The target is an ATP-binding protein from Streptomyces.

Target sequence: MSPSPRAALCPVPEEPAPGPNPHPAPYPKRRSGNRLALSLTLPGDPRSAAIARAVVTAALHAHGLASYTWPAAQIASELVAVNATLTPQRDLYLSLRHREDALRLLVWDQHPDHAGPGATELCAQRRRRALWLLAAVVDDWGGEWGVCRASAPHCGYKSWVVMPR

Starting nanobody, numbered sequentially along the chain: EVQLVESGGGLVQPGRSLTLSCAASGFTVSDEAMGWYRQAPGKQRELVAAIEGSNTFYADSVKGRFTISRDNAKNSIYLQMNSLRPEDTALYYCARISTRRRGNRSVWGQGTQVTVSS

This is the structural model for those sequences.
């Protein structure tokens, strides 16, 4: 917003370059219609898949990225449904971003840590197999996807997709 | 060697039906996610239907008209296409969908042509 003439708001930085900045390129220094960054938390319930699909669709349309709508809606639905099923009753975190001419989706579940590295990898493979429909959509698009373990100190898995265009 | 061979395409009038078949060799179809894709001239290829275990998927444009099925004894998948429309005209491909890791691609057949016109 515009802000408000400083009226009701915390001060915000006008400059981009935070720190020594590996971190942010000066973002979102422009909210041009094509820069998309969305994050949300969803219940660990397969019914959250419909919510994720609707939110992703709306965000893509609002940012002039309609060419992604079909594949991204399917991917969002699958990411949420599969991870809610495999890690029930724990919140899921969804991230949707468009930058560098690629759409990026990620879902982080909070699956409890496993007792050993063998079980950790088997659980990752179980997620990959369950995401077969996502694989079909991403491969047809020419994108990439994967499942990796969340970095310490966080538990769970990150299931991610990159769709260039 | 992994192979997928599609058959059953042809020229049909609108409103009629066709069944496409895909015979697989070199792997067991019941162990994999399998799909039917189509590509019309001048358009991008699209996923039409897919099957994995007991789960199926259909594109909205074909839902209620097309049915994917699997026959494990014949190591084959099928696409029953009812109420065909001119916009269903396309080259139809059978595919094994890879879920193993980044960089692996689906395996495709050569395709079978379906043409729907008067």
């Amino acid at each position: 917003m515009s802000p408000s003439p400083r009226a009701a708001l915390c001060p915000v930085p006008e400059e981009p370059a935070p720190g020594p900045n590996p971190h942010p390129a000066p973002y979102p220094k422009r909210r041009s219609g094509n820069r998309l960054a969305l994050s949300l938390t969803l219940p660990g319930d397969p019914r959250s898949a419909a919510i994720a699909r609707a939110v992703v669709t709306a965000a893509l349309h609002a940012h002039g990225l309609a060419s992604y709508t079909w594949p991204a809606a399917q991917i969002a639905s699958e990411l949420v449904a599969v991870n809610a099923t495999l890690t029930p009753q724990r919140d899921l975190y969804l991230s949707l971003r468009h930058r560098e001419d690629a759409l990026r989706l990620l879902v982080w579940d909070q699956h409890p840590d496993h007792a050993g590295p063998g079980a950790t990898e088997l659980c990752a493979q179980r997620r990959r197999r369950a995401l077969w429909l996502l694989a079909a959509v991403v491969d047809d698009w020419g994108g990439e996807w994967g499942v990796c373990r969340a970095s310490a100190p966080h538990c769970g898995y990150k299931s991610w997709v990159v769709m260039p265009r | 060697e992994v192979q997928l061979v599609e058959s059953g395409g042809g020229l049909v009038q609108p409103g009629r039906s066709l069944t496409l078949s895909c015979a697989a060799s070199g792997f067991t179809v019941s162990d994999e996610a399998m799909g039917w894709y189509r590509q019309a001239p001048g358009k991008q290829r699209e996923l039409v239907a897919a099957i994995e275990g007991s789960n199926t998927f259909y594109a909205d444009s074909v839902k209620g008209r097309f049915t994917i099925s699997r026959d494990n004894a014949k190591n084959s998948i099928y696409l029953q296409m009812n109420s065909l429309r001119p916009e269903d005209t396309a080259l139809y491909y059978c595919a094994r969908i890879s879920t193993r890791r980044r960089g692996n691609r689906s395996v495709w057949g050569q395709g079978t042509q379906v043409t729907v016109s008067s």

All structures and changes in binding described here are computer predictions, not laboratory measurements.

## Candidate 1: S98M

Problem: What happens when S98M puts a long, nonpolar side chain into the binder's CDR3?

Solution: The candidate scores far below the starting design, which remains the current lead. S98 only grazes the target's A135 and W145, and with methionine the binder cannot be placed reliably. The loop may need a small residue here, though such faint contacts do not explain the size of the loss.

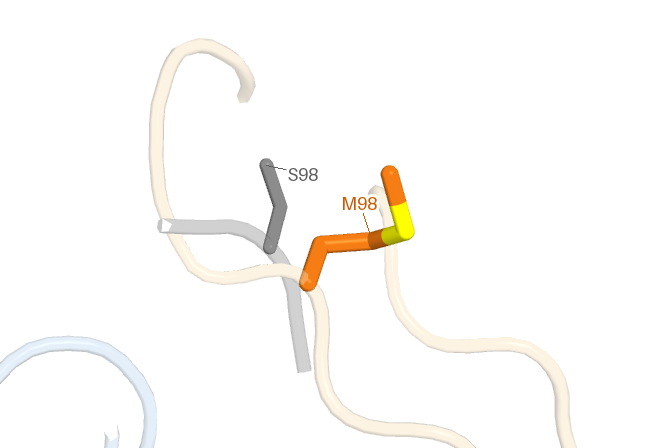
S98M, with no target residue near enough to draw; close-ups show the old side chain in gray, the new one in orange and target residues in blue. Dashes in these pictures mark polar contacts in a single prediction; the description keeps to bonds found in a majority of the models.

## Candidate 2: F57R

Problem: F57R exchanges an aromatic ring in CDR2 for a positive charge. How does the design fare?

Solution: The change is predicted to be deleterious. F57 rests against the target's Q74 and L133, whereas the arginine variant has no dependable modelled position. A charged group is probably a poor partner for the nonpolar L133.

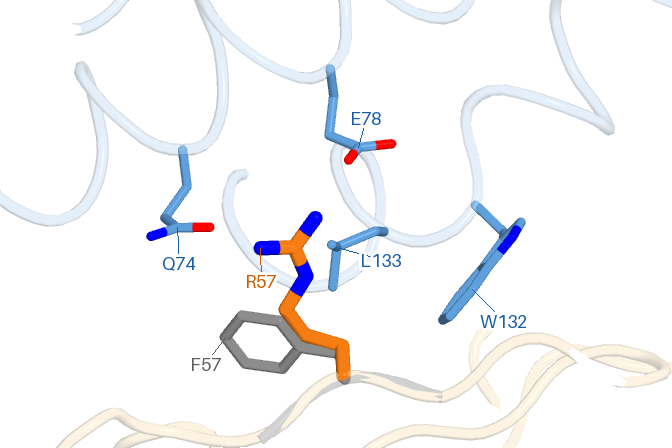
F57R beside target residues Q74, E78, W132 and L133.

## Candidate 3: F57E

Problem: What does a negative charge at the same position, F57E, do?

Solution: This candidate scores far below the current lead. Its placement is uncertain, so nothing can be seen to replace the ring's contacts with target Q74 and L133. With both charges disfavored, the likely common cause is the loss of a broad nonpolar surface.

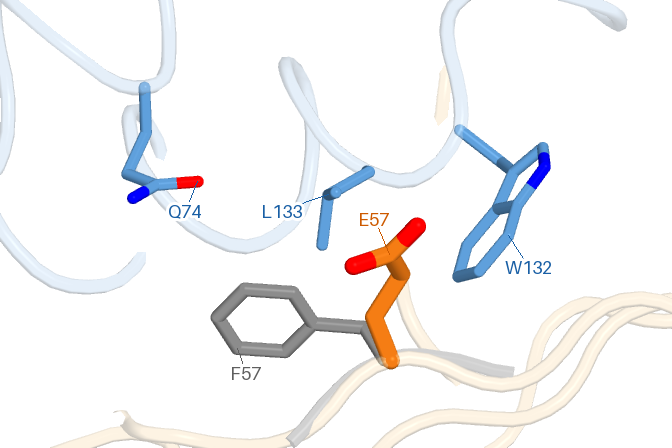
F57E with target residues Q74, W132 and L133.

## Candidate 4: D31K

Problem: D31K reverses a charge in CDR1. What is the effect?

Solution: The reversal is predicted to be strongly deleterious. D31 makes a backbone hydrogen bond with the target's R129, and no trustworthy complex emerges with lysine. A backbone bond need not depend on the side chain, so repulsion between lysine and R129 is a plausible explanation.

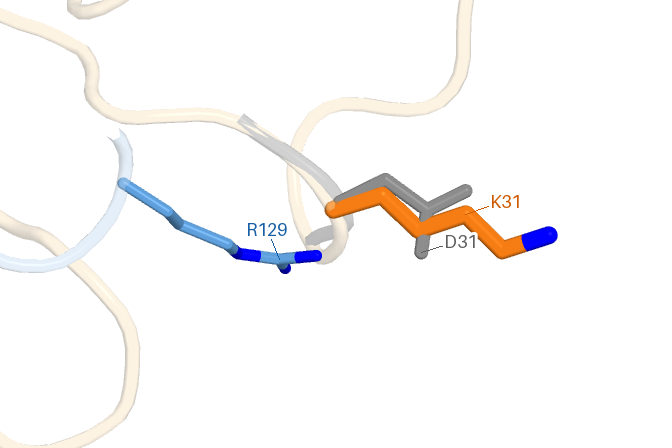
D31K next to the target's R129.

## Candidate 5: E52V

Problem: How does the binder respond to E52V, which places a short, branched side chain in CDR2?

Solution: It scores far below the current lead. E52 forms a salt bridge with target R129, and it both hydrogen-bonds to and lies against target W132. Valine can make neither polar interaction and may be too short to compensate by packing, although the variant's arrangement is unresolved.

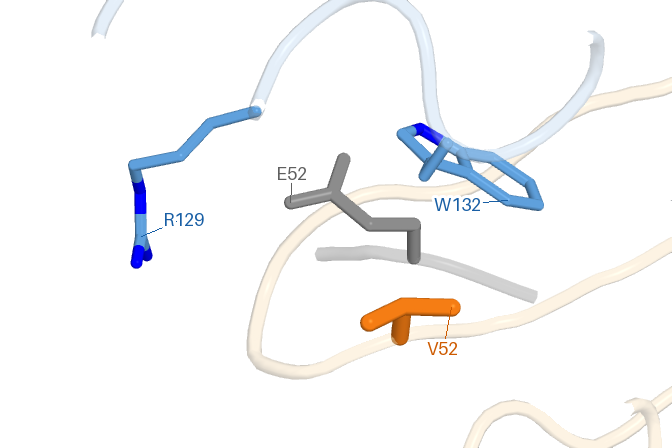
E52V with the target's R129 and W132.

## Candidate 6: E52R

Problem: E52R keeps this CDR2 side chain long but makes it positive. Where does it rank?

Solution: The candidate scores below the current lead, by a smaller margin than E52V. Arginine cannot reproduce the salt bridge to target R129, and the complex is not modelled with confidence. Its length might preserve some packing on target W132, which would suggest that reach matters here.

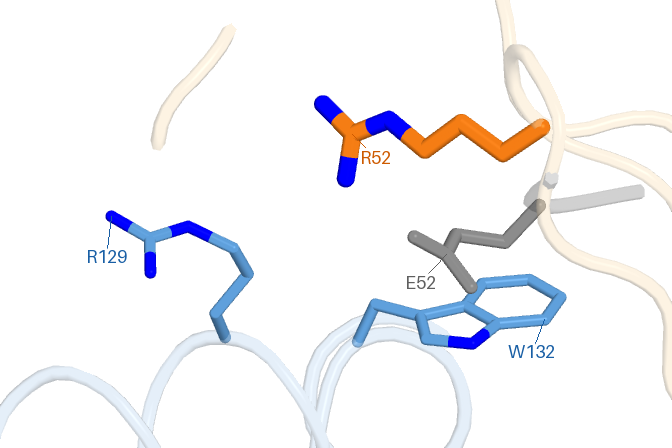
E52R near target residues R129 and W132.

## Candidate 7: I97F

Problem: What follows when I97F enlarges a hydrophobic residue in CDR3?

Solution: A deleterious effect is predicted. I97 sits against A135 and A136 on a target helix, while the phenylalanine variant finds no clear placement. Alanines let a partner approach a helix closely, and a rigid ring may not fit the space that isoleucine occupies.

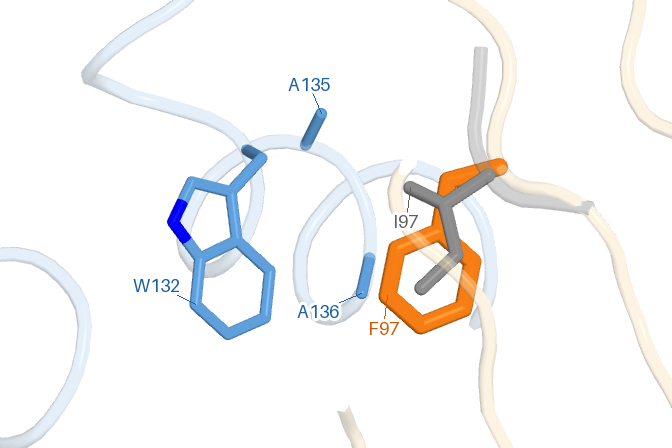
I97F alongside target residues W132, A135 and A136.

## Candidate 8: A50Y/F57Y

Problem: A50Y/F57Y introduces two tyrosines into CDR2. How does the pair compare with the current lead?

Solution: It scores far below. In the current lead, A50 touches target W132 and F57 touches target Q74 and L133; the tyrosines' contacts cannot be assigned reliably. Extra bulk at position 50 or a hydroxyl at position 57 could be responsible, and this candidate cannot separate them.

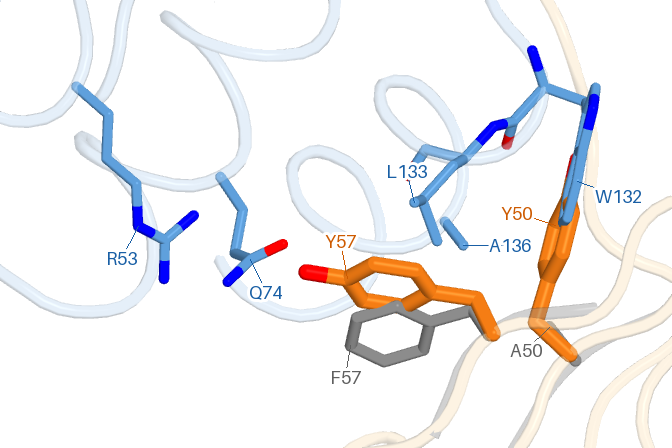
A50Y/F57Y with target residues including Q74, W132, L133 and A136.

## Candidate 9: A50F

Problem: What does an aromatic ring at position 50 do on its own, as A50F?

Solution: The change is predicted to be strongly deleterious. The methyl group of A50 lies against target W132, and replacing it leaves the binding geometry in doubt. There is probably little room beside that tryptophan. Crowding could also account for the preceding pair, so the effect of F57Y remains unknown.

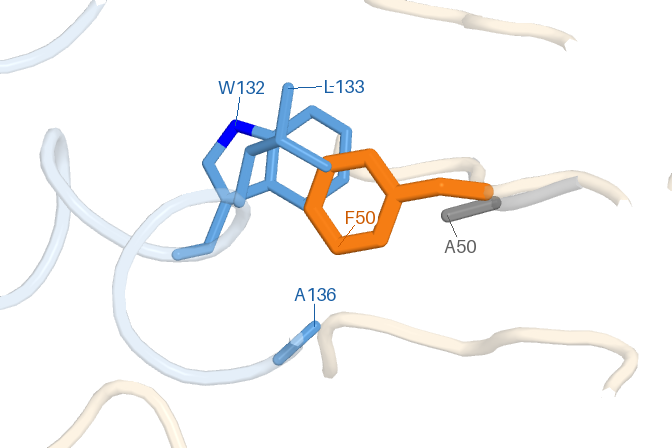
A50F beside the target's W132, L133 and A136.

## Candidate 10: R102G

Problem: R102G removes a long, charged side chain from CDR3. What is the outcome?

Solution: The change is predicted to be beneficial, and this candidate becomes the current lead. Neither R102 nor G102 touches the target consistently, but contacts appear elsewhere: binder L47 meets target A136, and binder E52 adds packing against target R129. Glycine's flexibility, or one less positive charge near an arginine-bearing site, may let the binder settle more closely.

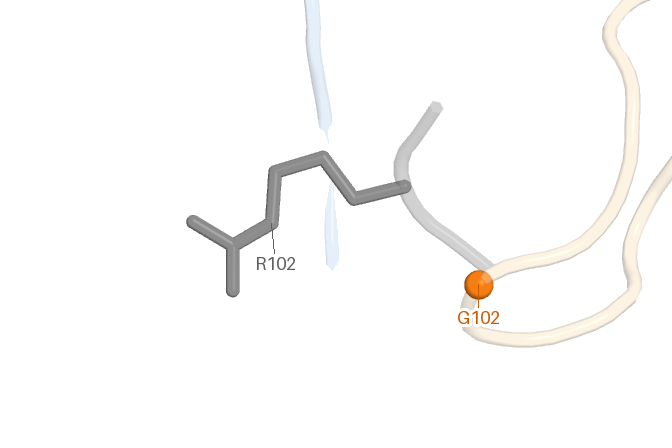
R102G, with no target residue close enough to be shown.

## Candidate 11: E52F/T99L

Problem: With R102G in place, E52F/T99L makes both CDR2 and CDR3 more hydrophobic. How does it score?

Solution: It scores above the current lead, and both changes are carried forward. F52 retains packing against target R129 and W132 while giving up glutamate's salt bridge and hydrogen bond. L99 keeps threonine's contacts with target W132 and W145 but not with R129, and binder D31 loses its backbone bond to R129.

Nonpolar packing around the tryptophans may outweigh the lost polar bonds, with phenylalanine supplying reach that valine lacks. Neither change is tested alone, so the credit belongs to the pair.

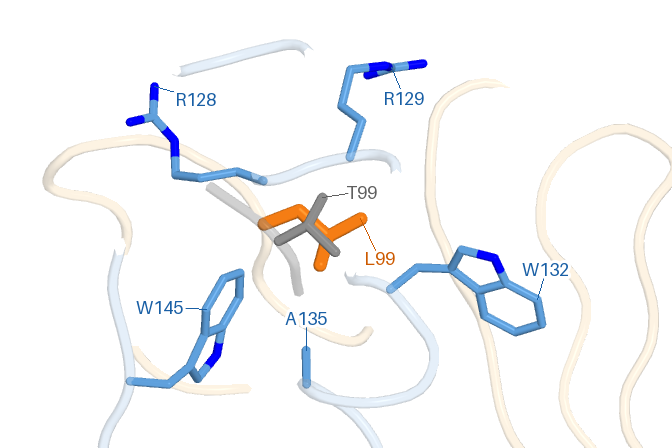
T99L among target residues R128, R129, W132, A135 and W145.

## Candidate 12: R100Q

Problem: R100Q replaces a CDR3 arginine with an uncharged amide. What difference does it make?

Solution: The change is predicted to be neutral and is not kept. R100 only brushes the target's R128, and Q100 has no lasting contact. Removing positive charge from this loop is apparently not enough in itself to help.

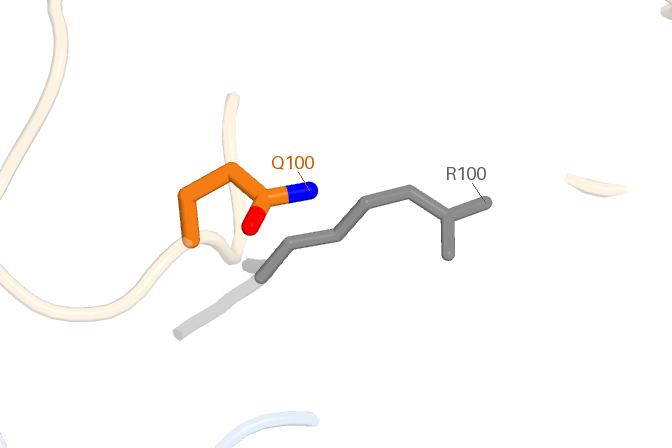
R100Q, with no target residue within drawing distance.

## Candidate 13: M34L/F57L

Problem: How does M34L/F57L fare, with one new leucine in CDR1 and another in CDR2?

Solution: The pair scores far below the current lead. M34 has no regular contact with the target, F57 leans on target L133, and the variant cannot be positioned with confidence. Leucine may cover L133 less well than a ring does. However, position 34 usually points into a nanobody's core, so that change could also contribute by disturbing CDR1.

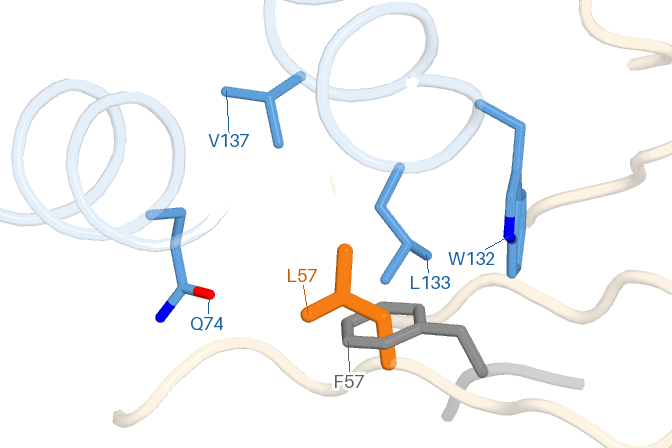
F57L with target residues Q74, W132, L133 and V137.

## Candidate 14: A33K/S98W

Problem: A33K/S98W enlarges two small residues, in CDR1 and CDR3 respectively. What is predicted?

Solution: Together they are predicted to be strongly deleterious. A33 nestles against target W132, and S98 skims target A135 and W145; their replacements yield no credible complex. Lysine may crowd W132, and the new tryptophan may share the apparent size problem of S98M, but either change could dominate.

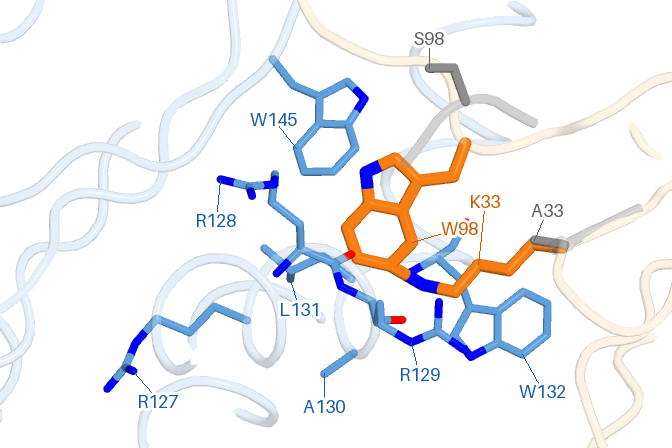
A33K/S98W with target residues including R128, R129, W132 and W145.

## Candidate 15: R105H

Problem: What is the result of R105H, toward the end of CDR3?

Solution: The candidate scores about level with the current lead, which keeps R105. Neither arginine nor histidine engages the target steadily, consistent with a side chain that lies outside the interface.

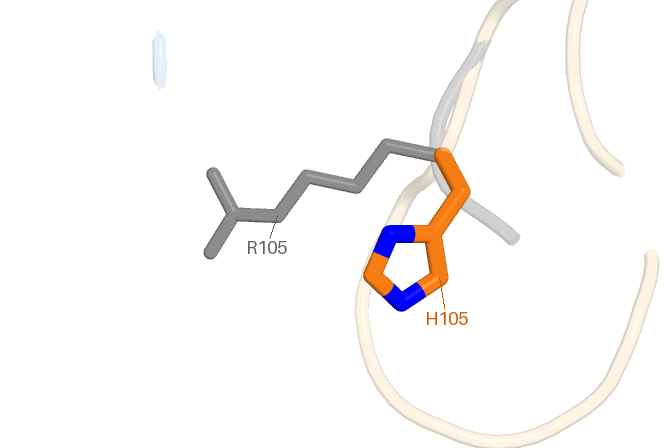
R105H, without any target residue near enough to appear.

## Candidate 16: N55M/T56V

Problem: N55M/T56V swaps two polar CDR2 neighbors for nonpolar ones. How does the design respond?

Solution: It scores far below the current lead. N55 lies against target W132 and T56 only just reaches it, while the variant's contacts are too uncertain to read. One or both polar side chains may help shape the CDR2 turn. Greater hydrophobicity near W132 evidently does not guarantee a predicted gain.

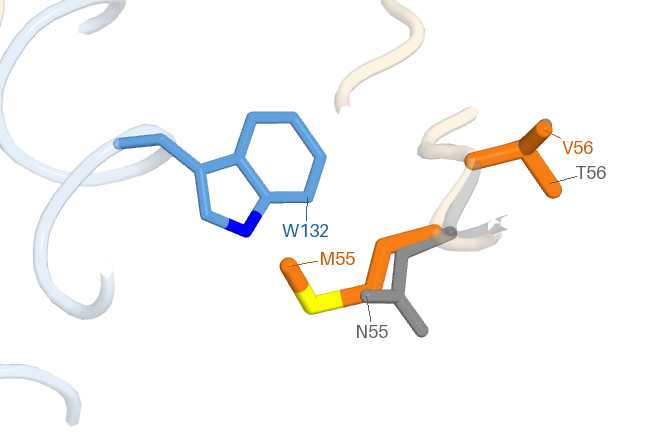
N55M/T56V next to the target's W132.

## Candidate 17: R101N

Problem: R101N gives CDR3 a shorter, uncharged polar side chain. Where does this candidate fall?

Solution: It scores far above the current lead and takes its place. R101 forms a salt bridge with target E121; N101 instead fits against target G146 and hydrogen-bonds to the backbone of V147. In addition, binder G102 gains a backbone-to-backbone hydrogen bond with target W145, and binder L99 picks up contact with target R129.

Target W145, G146 and V147 lie in a strand. The short amide probably lets CDR3 draw alongside it, gaining close hydrogen bonds worth more than a salt bridge at the end of a flexible side chain.

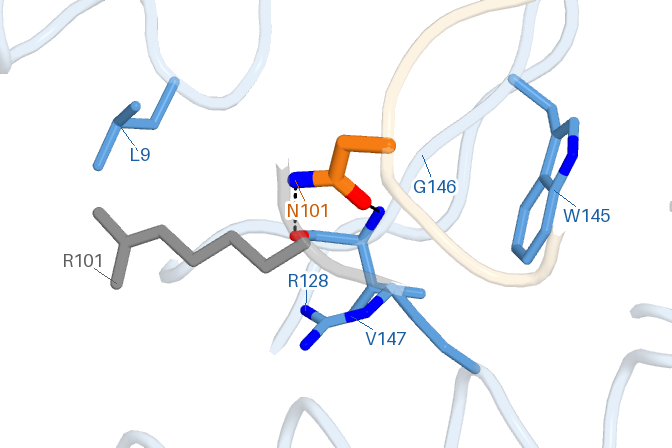
R101N with target residues L9, R128, W145, G146 and V147.

## Candidate 18: L99R

Problem: On the design that now includes R101N, what does the CDR3 change L99R do?

Solution: It is predicted to be strongly deleterious. L99 presses against target R129 and W132 and makes a backbone hydrogen bond with R128, whereas the arginine variant has no reliable binding geometry. A positive charge beside two target arginines probably brings repulsion and spoils the nonpolar fit, and the current lead retains L99.

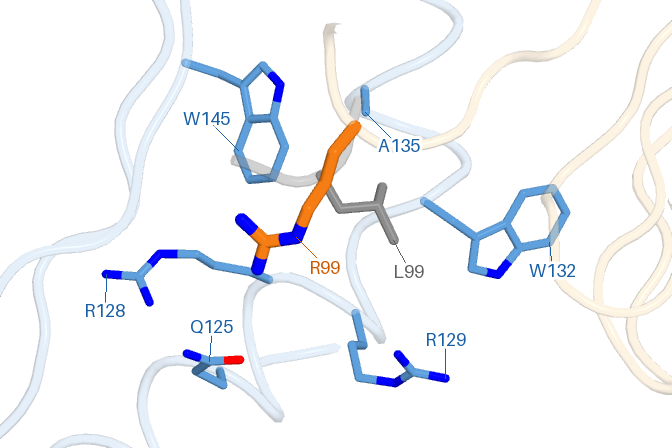
L99R amid target residues including R128, R129, W132 and W145.

## What the target favors

The best design overall is candidate 17, which carries E52F/T99L/R101N/R102G. It scores far above the starting design, and its interface is predicted with confidence.

Final sequence: EVQLVESGGGLVQPGRSLTLSCAASGFTVSDEAMGWYRQAPGKQRELVAAIFGSNTFYADSVKGRFTISRDNAKNSIYLQMNSLRPEDTALYYCARISLRNGGNRSVWGQGTQVTVSS

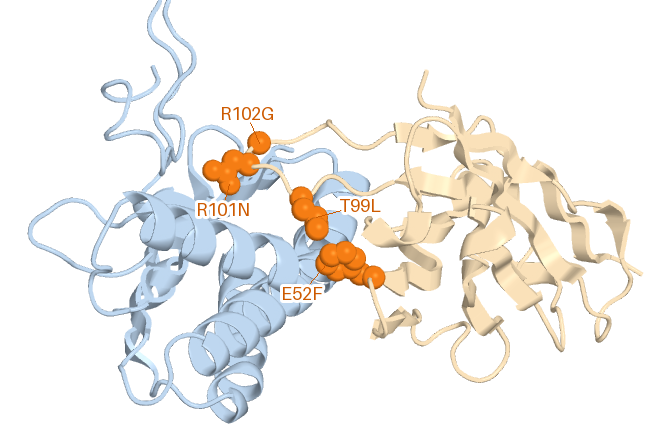
The whole final complex, with the target in pale blue, the binder in pale orange and the side chains that differ from the start as orange spheres.

The predictions favor a binder that surrounds the target's helical W132 with side chains of suitable size: small A33 and A50, polar N55, and the hydrophobic pair F52 and L99. Nearby, they favor aromatic F57 against target L133 and aliphatic I97 against target A135 and A136.

Polar contacts flank this patch. In CDR3, the predictions favor a short amide at 101 and glycine at 102, both bonding to the backbone of the target's W145 to V147 strand. Binder R45 pairs with target D140, binder Y37 and L47 engage target A136 and D140, and binder S106 hydrogen-bonds to target D139, although no candidate tests alternatives to these residues.

The predictions disfavor bulk at binder positions 50 and 98, a phenylalanine ring at 97, a short branched residue at 52, and either charge at 57. They also argue against positive side chains at 31, 52 and 99, which lie close to the target's R129.